Student: The target is a bacterial microcompartment protein that forms a homohexamer.

Target sequence: MKDALGLIETKGLVPAIEAADAMCKAANIALIGYENVGSGLVTVMVRGDVGAVNAAVESGIEAAGRIGCVVSSRVIARPHNDIEKIAAKHKT

Starting nanobody, numbered sequentially along its chain: QVQLQESGGGLVQAGGSLRLSCAVSGIDDTFSYGYWYRQAPGKQRELVAIILLGGTSDYADSAKGRFTISRDNTKNTVYLQMDNLKPEDTAVYYCNAEYKGADYWGQGTQVTVSS

Tutor: Every structure and binding outcome here comes from prediction rather than measurement.

Student: Does Gly54Leu, in CDR2, impair binding of this nanobody to the target?

Tutor: The starting design has no reliable pose, so Gly54 has no assignable contacts. Yes, predicted binding is impaired. The mutant can't be placed reliably either, which leaves the cause open.

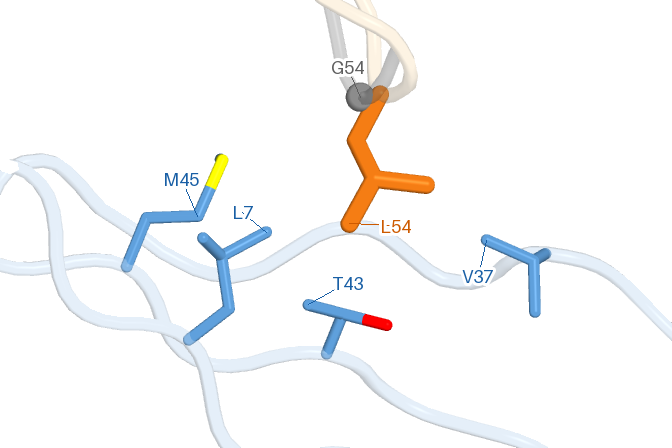
Gly54Leu with the old binder overlaid on the new pose, showing the old residue in gray, the new in orange, and target Leu7, Val37, Thr43 and Met45 in blue. The close-ups each come from a single predicted structure, whose polar contacts are dashed; a bond that most other predictions lack is treated as absent in the text.

Student: Would the starting binder bind better or worse after Leu52Asp, also in CDR2?

Tutor: Worse, the prediction says. A hydrophobic side chain becomes a short, charged one, but neither version docks convincingly enough to show what it touches.

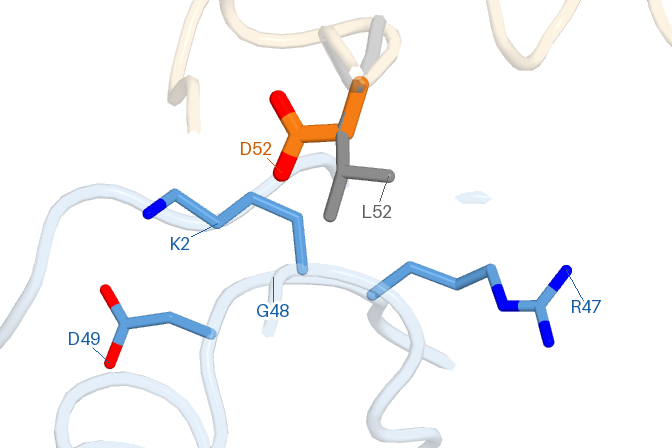
Leu52Asp with the old binder overlaid on the new pose, near target Lys2, Arg47, Gly48 and Asp49.

Student: Is the Leu52Ala mutant a stronger binder than the start?

Tutor: No, it's predicted to be weaker, again with an uncertain pose. Since alanine and aspartate both lose ground, leucine's hydrophobic bulk may be useful here.

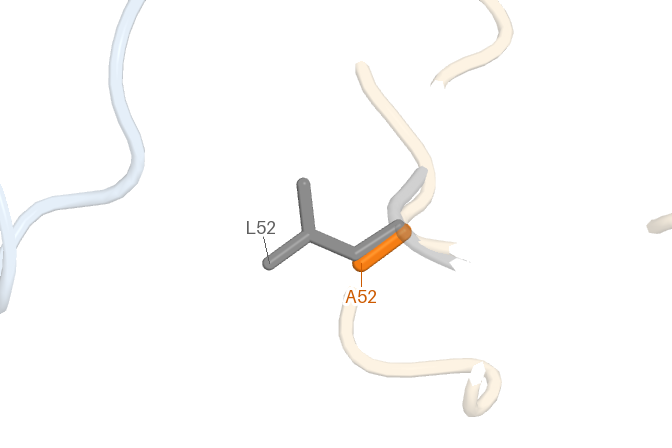
Leu52Ala with the old binder overlaid on the new pose and no target residue close enough to draw.

Student: Does Asp103Trp, in CDR3, impair binding?

Tutor: Yes, modelled binding suffers. With no trustworthy placement before or after, contacts can't explain it. The starting sequence remains the best design so far.

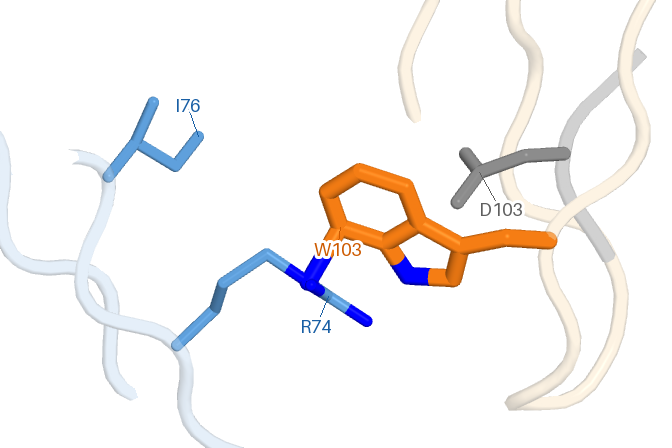
Asp103Trp beside target Arg74 and Ile76.

Student: Would it bind better or worse after Leu53Arg + Thr56Trp, at CDR2 positions with no defined partners yet?

Tutor: Better, by prediction, and a definite pose emerges. Binder Arg53 forms a salt bridge with target Glu9 and lies against target Val37 and Leu41. Binder Trp56 rests on target Leu5 and Met45, with a backbone hydrogen bond to target Glu35. Charge pairing and hydrophobic burial could both help, but the substitutions arrive together, so neither gets sole credit. Both are carried forward.

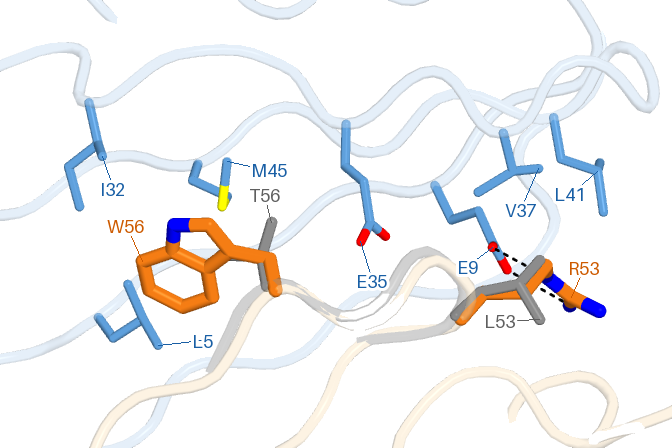
Leu53Arg + Thr56Trp with the old binder overlaid on the new pose, among target Leu5, Glu9, Glu35, Val37, Leu41 and Met45.

Student: In that design, Tyr33 of CDR1 sits against target Leu7, Thr43 and Ser72. Is the Tyr33His mutant a stronger binder?

Tutor: No, it's expected to be weaker, and the pose becomes uncertain. Histidine's smaller, more polar ring is probably a poorer partner for the target's leucine.

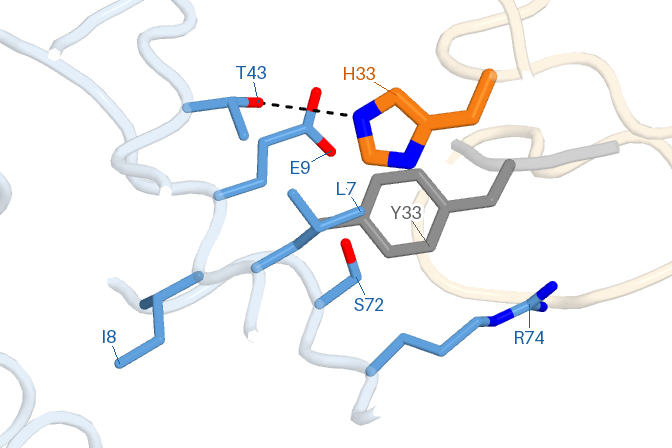
Tyr33His among target Leu7, Glu9, Thr43, Ser72 and Arg74.

Student: Asn96 of CDR3 only grazes target Arg74. Does Asn96Tyr impair binding?

Tutor: Yes, computed binding is impaired, and the binder has no clear placement. A large ring may not fit where the small amide does, though such a light contact offers little evidence.

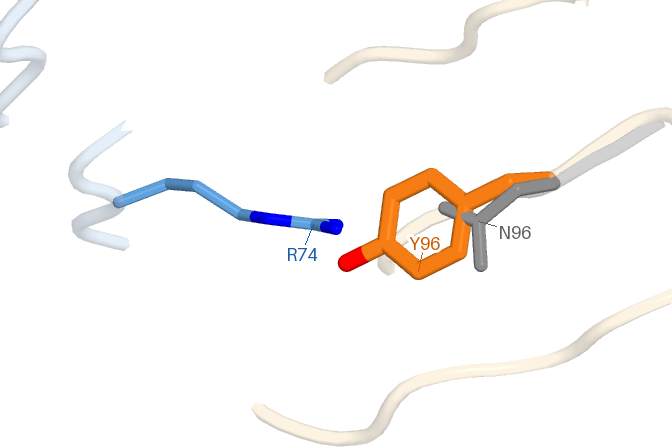
Asn96Tyr overlaid on the earlier design's pose, beside target Arg74.

Student: Back at binder Tyr33, on target Leu7, Thr43 and Ser72, would binding be better or worse after Tyr33Phe?

Tutor: Far better, in the prediction. Phe33 keeps those contacts and also meets target Glu9, Ser73 and Arg74. Only the hydroxyl is removed. Burying a hydroxyl without a good hydrogen-bond partner is costly, so the plain ring plausibly settles more snugly against the target's strands. Phe33 joins Arg53 and Trp56 in the best design so far.

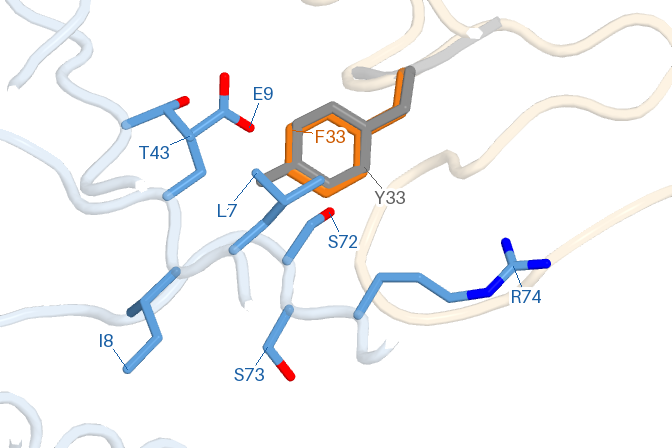
Tyr33Phe among target Leu7, Glu9, Thr43, Ser72, Ser73 and Arg74.

Student: Binder Arg53 pairs with target Glu9 and leans on target Val37 and Leu41. Is the Arg53Asn mutant a stronger binder?

Tutor: No, it's predicted to be much weaker. Of those partners, Asn53 retains only Val37, and binder Phe33 loses touch with target Ser73. A short, neutral amide apparently replaces neither arginine's charge nor its reach.

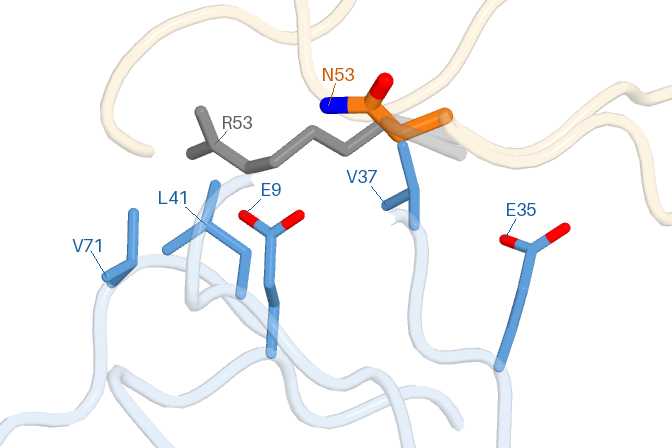
Arg53Asn near target Glu9, Glu35, Val37 and Leu41.

Student: Binder Leu52 nestles among target Leu7, Glu35, Thr43 and Met45. Does Leu52Tyr impair binding?

Tutor: Yes, predicted binding is badly impaired, and no dependable pose remains. Leucine seems to fill this spot closely, and tyrosine's longer, rigid ring may be too much for it.

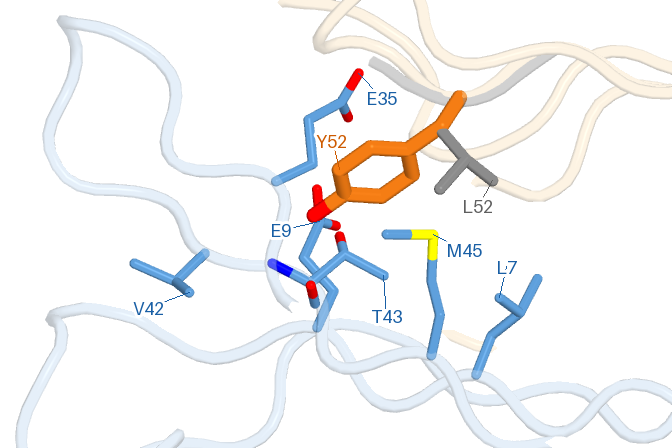
Leu52Tyr overlaid on the earlier design's pose, among target Leu7, Glu35, Thr43 and Met45.

Student: Ser32 of CDR1 hydrogen-bonds to target Glu9 and Ser72. Would the binder bind better or worse after Ser32Asp?

Tutor: Much worse, as modelled, and its placement becomes unreliable. Aspartate would put a negative charge beside target Glu9 while removing a hydrogen-bond donor, probably turning an attraction into a repulsion.

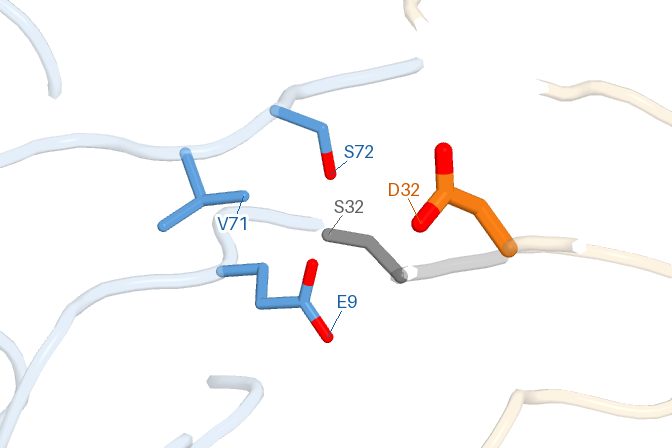
Ser32Asp beside target Glu9, Val71 and Ser72.

Student: Lys100 of CDR3 just brushes target Val71 and Ser72. Is the Lys100Arg mutant a stronger binder?

Tutor: No, it's predicted to bind about as well. Arginine skims the same residues, and exchanging long, positive side chains at the rim likely changes little. The best design so far keeps Lys100.

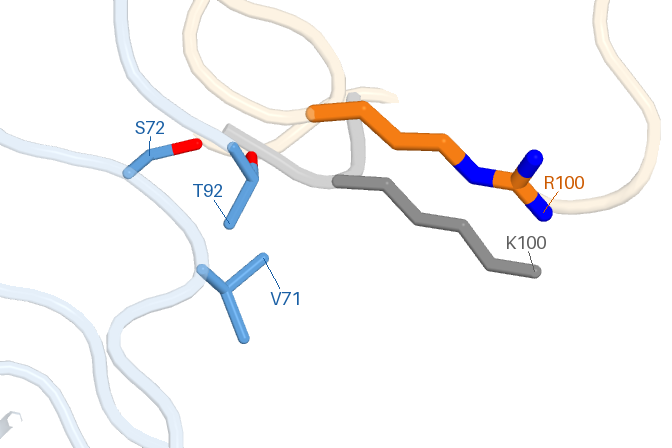
Lys100Arg near target Val71, Ser72 and Thr92.

Student: Ile50 of CDR2 contacts target Leu5 and Ile76, while Glu98 of CDR3 forms a salt bridge with target Arg74. Does Ile50Arg + Glu98Met impair binding?

Tutor: Yes, expected binding falls sharply, with no credible pose. Arg50 would bring a charge onto a hydrophobic patch, and Met98 can't form the salt bridge. Either or both could be responsible, and this mutant doesn't separate them.

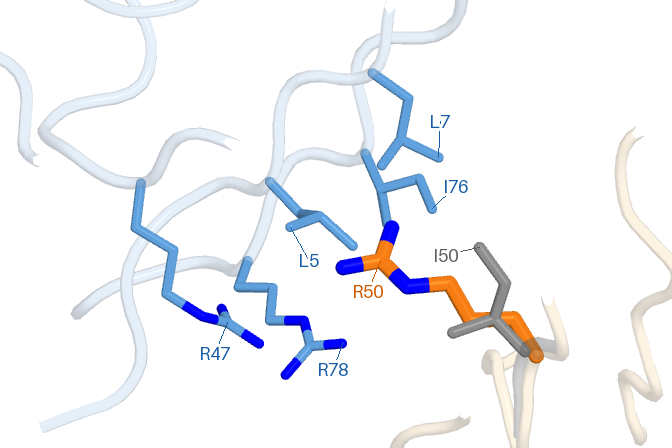
Ile50Arg overlaid on the earlier design's pose, near target Leu5, Leu7, Arg47, Ile76 and Arg78.

Student: Tyr35 of CDR1 hydrogen-bonds to target Arg74 and lies against both it and target Ile76. Would binding be better or worse after Tyr35Pro?

Tutor: Neither, it's predicted to be similar. Pro35 hardly reaches Arg74, but contacts appear elsewhere: binder Leu47 with target Ile76, binder Ala60 with target Pro79, and binder Glu98 with target Ser72. These may offset the loss of the ring. Tyr35 stays.

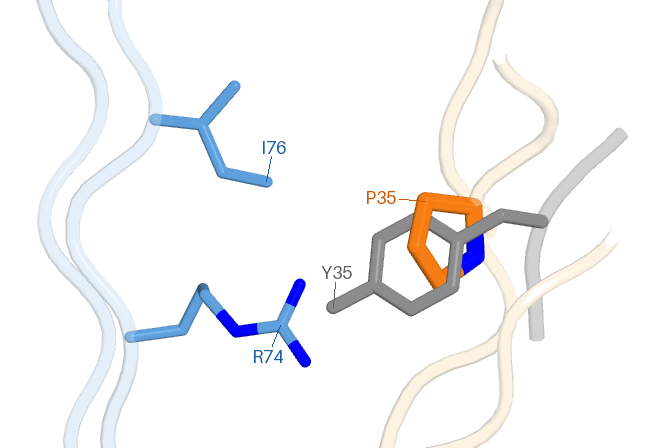
Tyr35Pro beside target Arg74 and Ile76.

Student: Arg53Leu restores the binder's original residue where arginine meets target Glu9, Val37 and Leu41. Is that mutant a stronger binder?

Tutor: No, it's computed to be far weaker, and the pose is uncertain even with Trp56 and Phe33 present. So Arg53 matters in its own right in this design. Leucine and asparagine both lack the positive charge, which points to the salt bridge with target Glu9 as a likely reason.

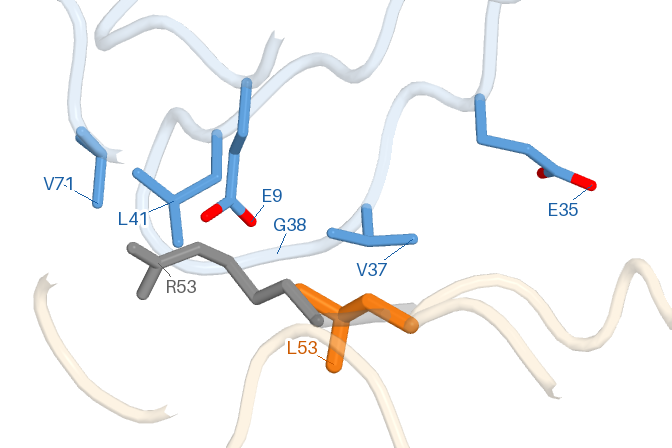
Arg53Leu near target Glu9, Glu35, Val37 and Leu41.

Student: Does Leu52Arg impair binding, given that this leucine sits among target Leu7, Glu35, Thr43 and Met45?

Tutor: Yes, severely, according to the prediction, and the binder no longer docks convincingly. Although target Glu35 is nearby, the site seems to need a medium-sized hydrophobic residue. That also fits the losses with tyrosine and, in the starting design, with alanine and aspartate.

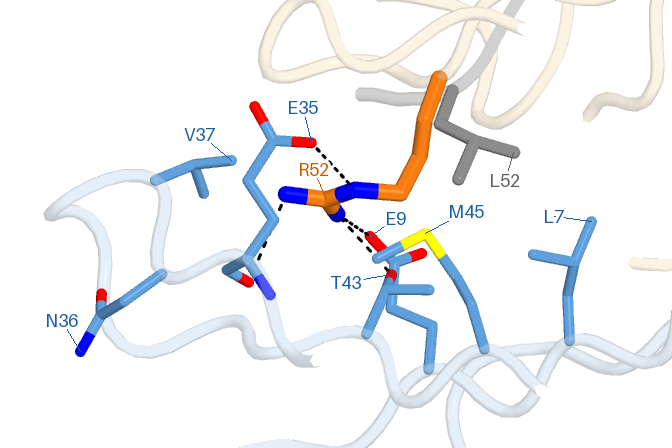
Leu52Arg among target Leu7, Glu9, Glu35, Thr43 and Met45.

Student: Asp58 of CDR2 forms salt bridges with target Arg47 and Arg78. Would the binder bind better or worse after Asp58Glu?

Tutor: Neither, modelled binding is about the same. Glu58 pairs with Arg47 but no longer with Arg78. Keeping a negative charge by this basic patch may matter more than the exact pairing. Asp58 is retained.

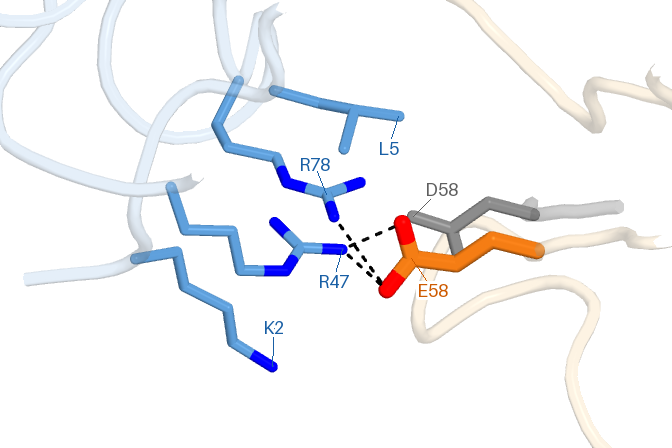
Asp58Glu near target Lys2, Leu5, Arg47 and Arg78.

Student: Binder Tyr35 still has its hydrogen bond to target Arg74 and its ring against that residue and target Ile76. Is the Tyr35His mutant a stronger binder?

Tutor: No, it's expected to bind about as well. His35 keeps both interactions with Arg74 but gives up Ile76, which binder Leu47 now touches. Binder Asn96 loses the hydrogen bond it makes to target Arg74 in the best design so far. As with proline, the interface appears to adjust, and Tyr35 is kept.

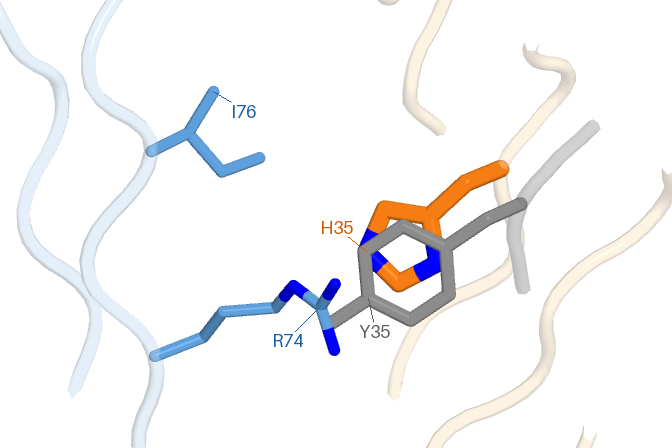
Tyr35His beside target Arg74 and Ile76.

Student: Binder Glu98 makes that salt bridge with target Arg74. Does Glu98Asp impair binding?

Tutor: No, it greatly improves predicted binding. Asp98 makes the same salt bridge, so the contacts don't explain the gain. A shorter side chain might hold the charge in place with less flexibility to lose, but that is conjecture. Asp98 is carried forward.

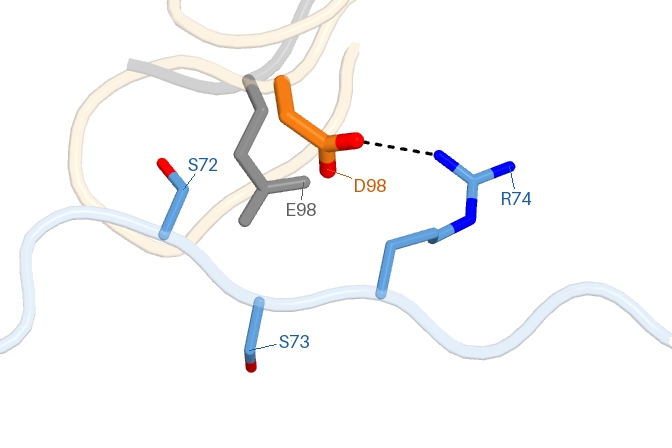
Glu98Asp beside target Ser72, Ser73 and Arg74.

Student: Which design is best overall?

Tutor: The one with Tyr33Phe + Leu53Arg + Thr56Trp + Glu98Asp. It's predicted to bind far better than the start, with a confidently modelled interface.

Its sequence: QVQLQESGGGLVQAGGSLRLSCAVSGIDDTFSFGYWYRQAPGKQRELVAIILRGGWSDYADSAKGRFTISRDNTKNTVYLQMDNLKPEDTAVYYCNADYKGADYWGQGTQVTVSS

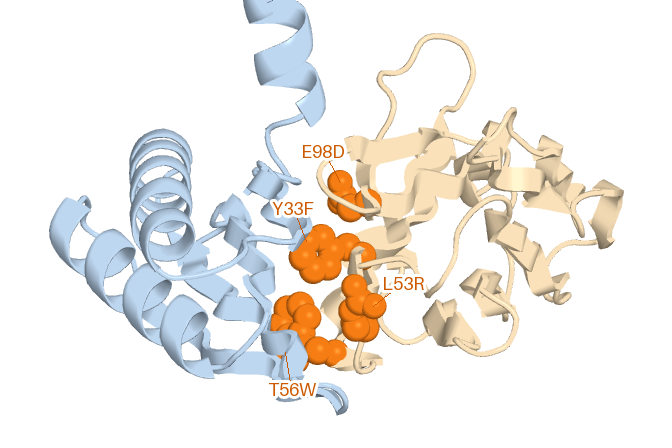
The whole final complex, with the target pale blue, the binder pale orange, and the side chains that differ from the start as orange spheres.

Student: What does this target want from a binder?

Tutor: The predictions favor well-fitted hydrophobic side chains against the target's strands. Binder Phe33 and Leu52 share target Leu7 and Thr43, binder Trp56 covers target Leu5 and Met45, and binder Ile50 meets target Ile76. Position 33 does best with a plain aromatic ring and position 52 with leucine, while the separate contributions of Trp56 and Ile50 remain unknown.

Around that core, they favor complementary charges: binder Arg53 for target Glu9, an acid at binder position 58 near target Arg47 and Arg78, and aspartate rather than glutamate at binder position 98 for target Arg74. The binder's small polar residues add hydrogen bonds, Ser32 to target Glu9 and Ser72, and Asn96 to target Arg74. Backbone hydrogen bonds link binder residues 54 to 56 with target Glu35, binder Tyr59 with target Arg78, and binder Gly101 with target Val71.

On the binder, the predictions disfavor an acid at 32, a polar ring at 33, small, charged or oversized residues at 52, losing the arginine at 53, and a bulky ring at 96. Positions 35 and 100 tolerate the substitutions tried, with little change in predicted binding.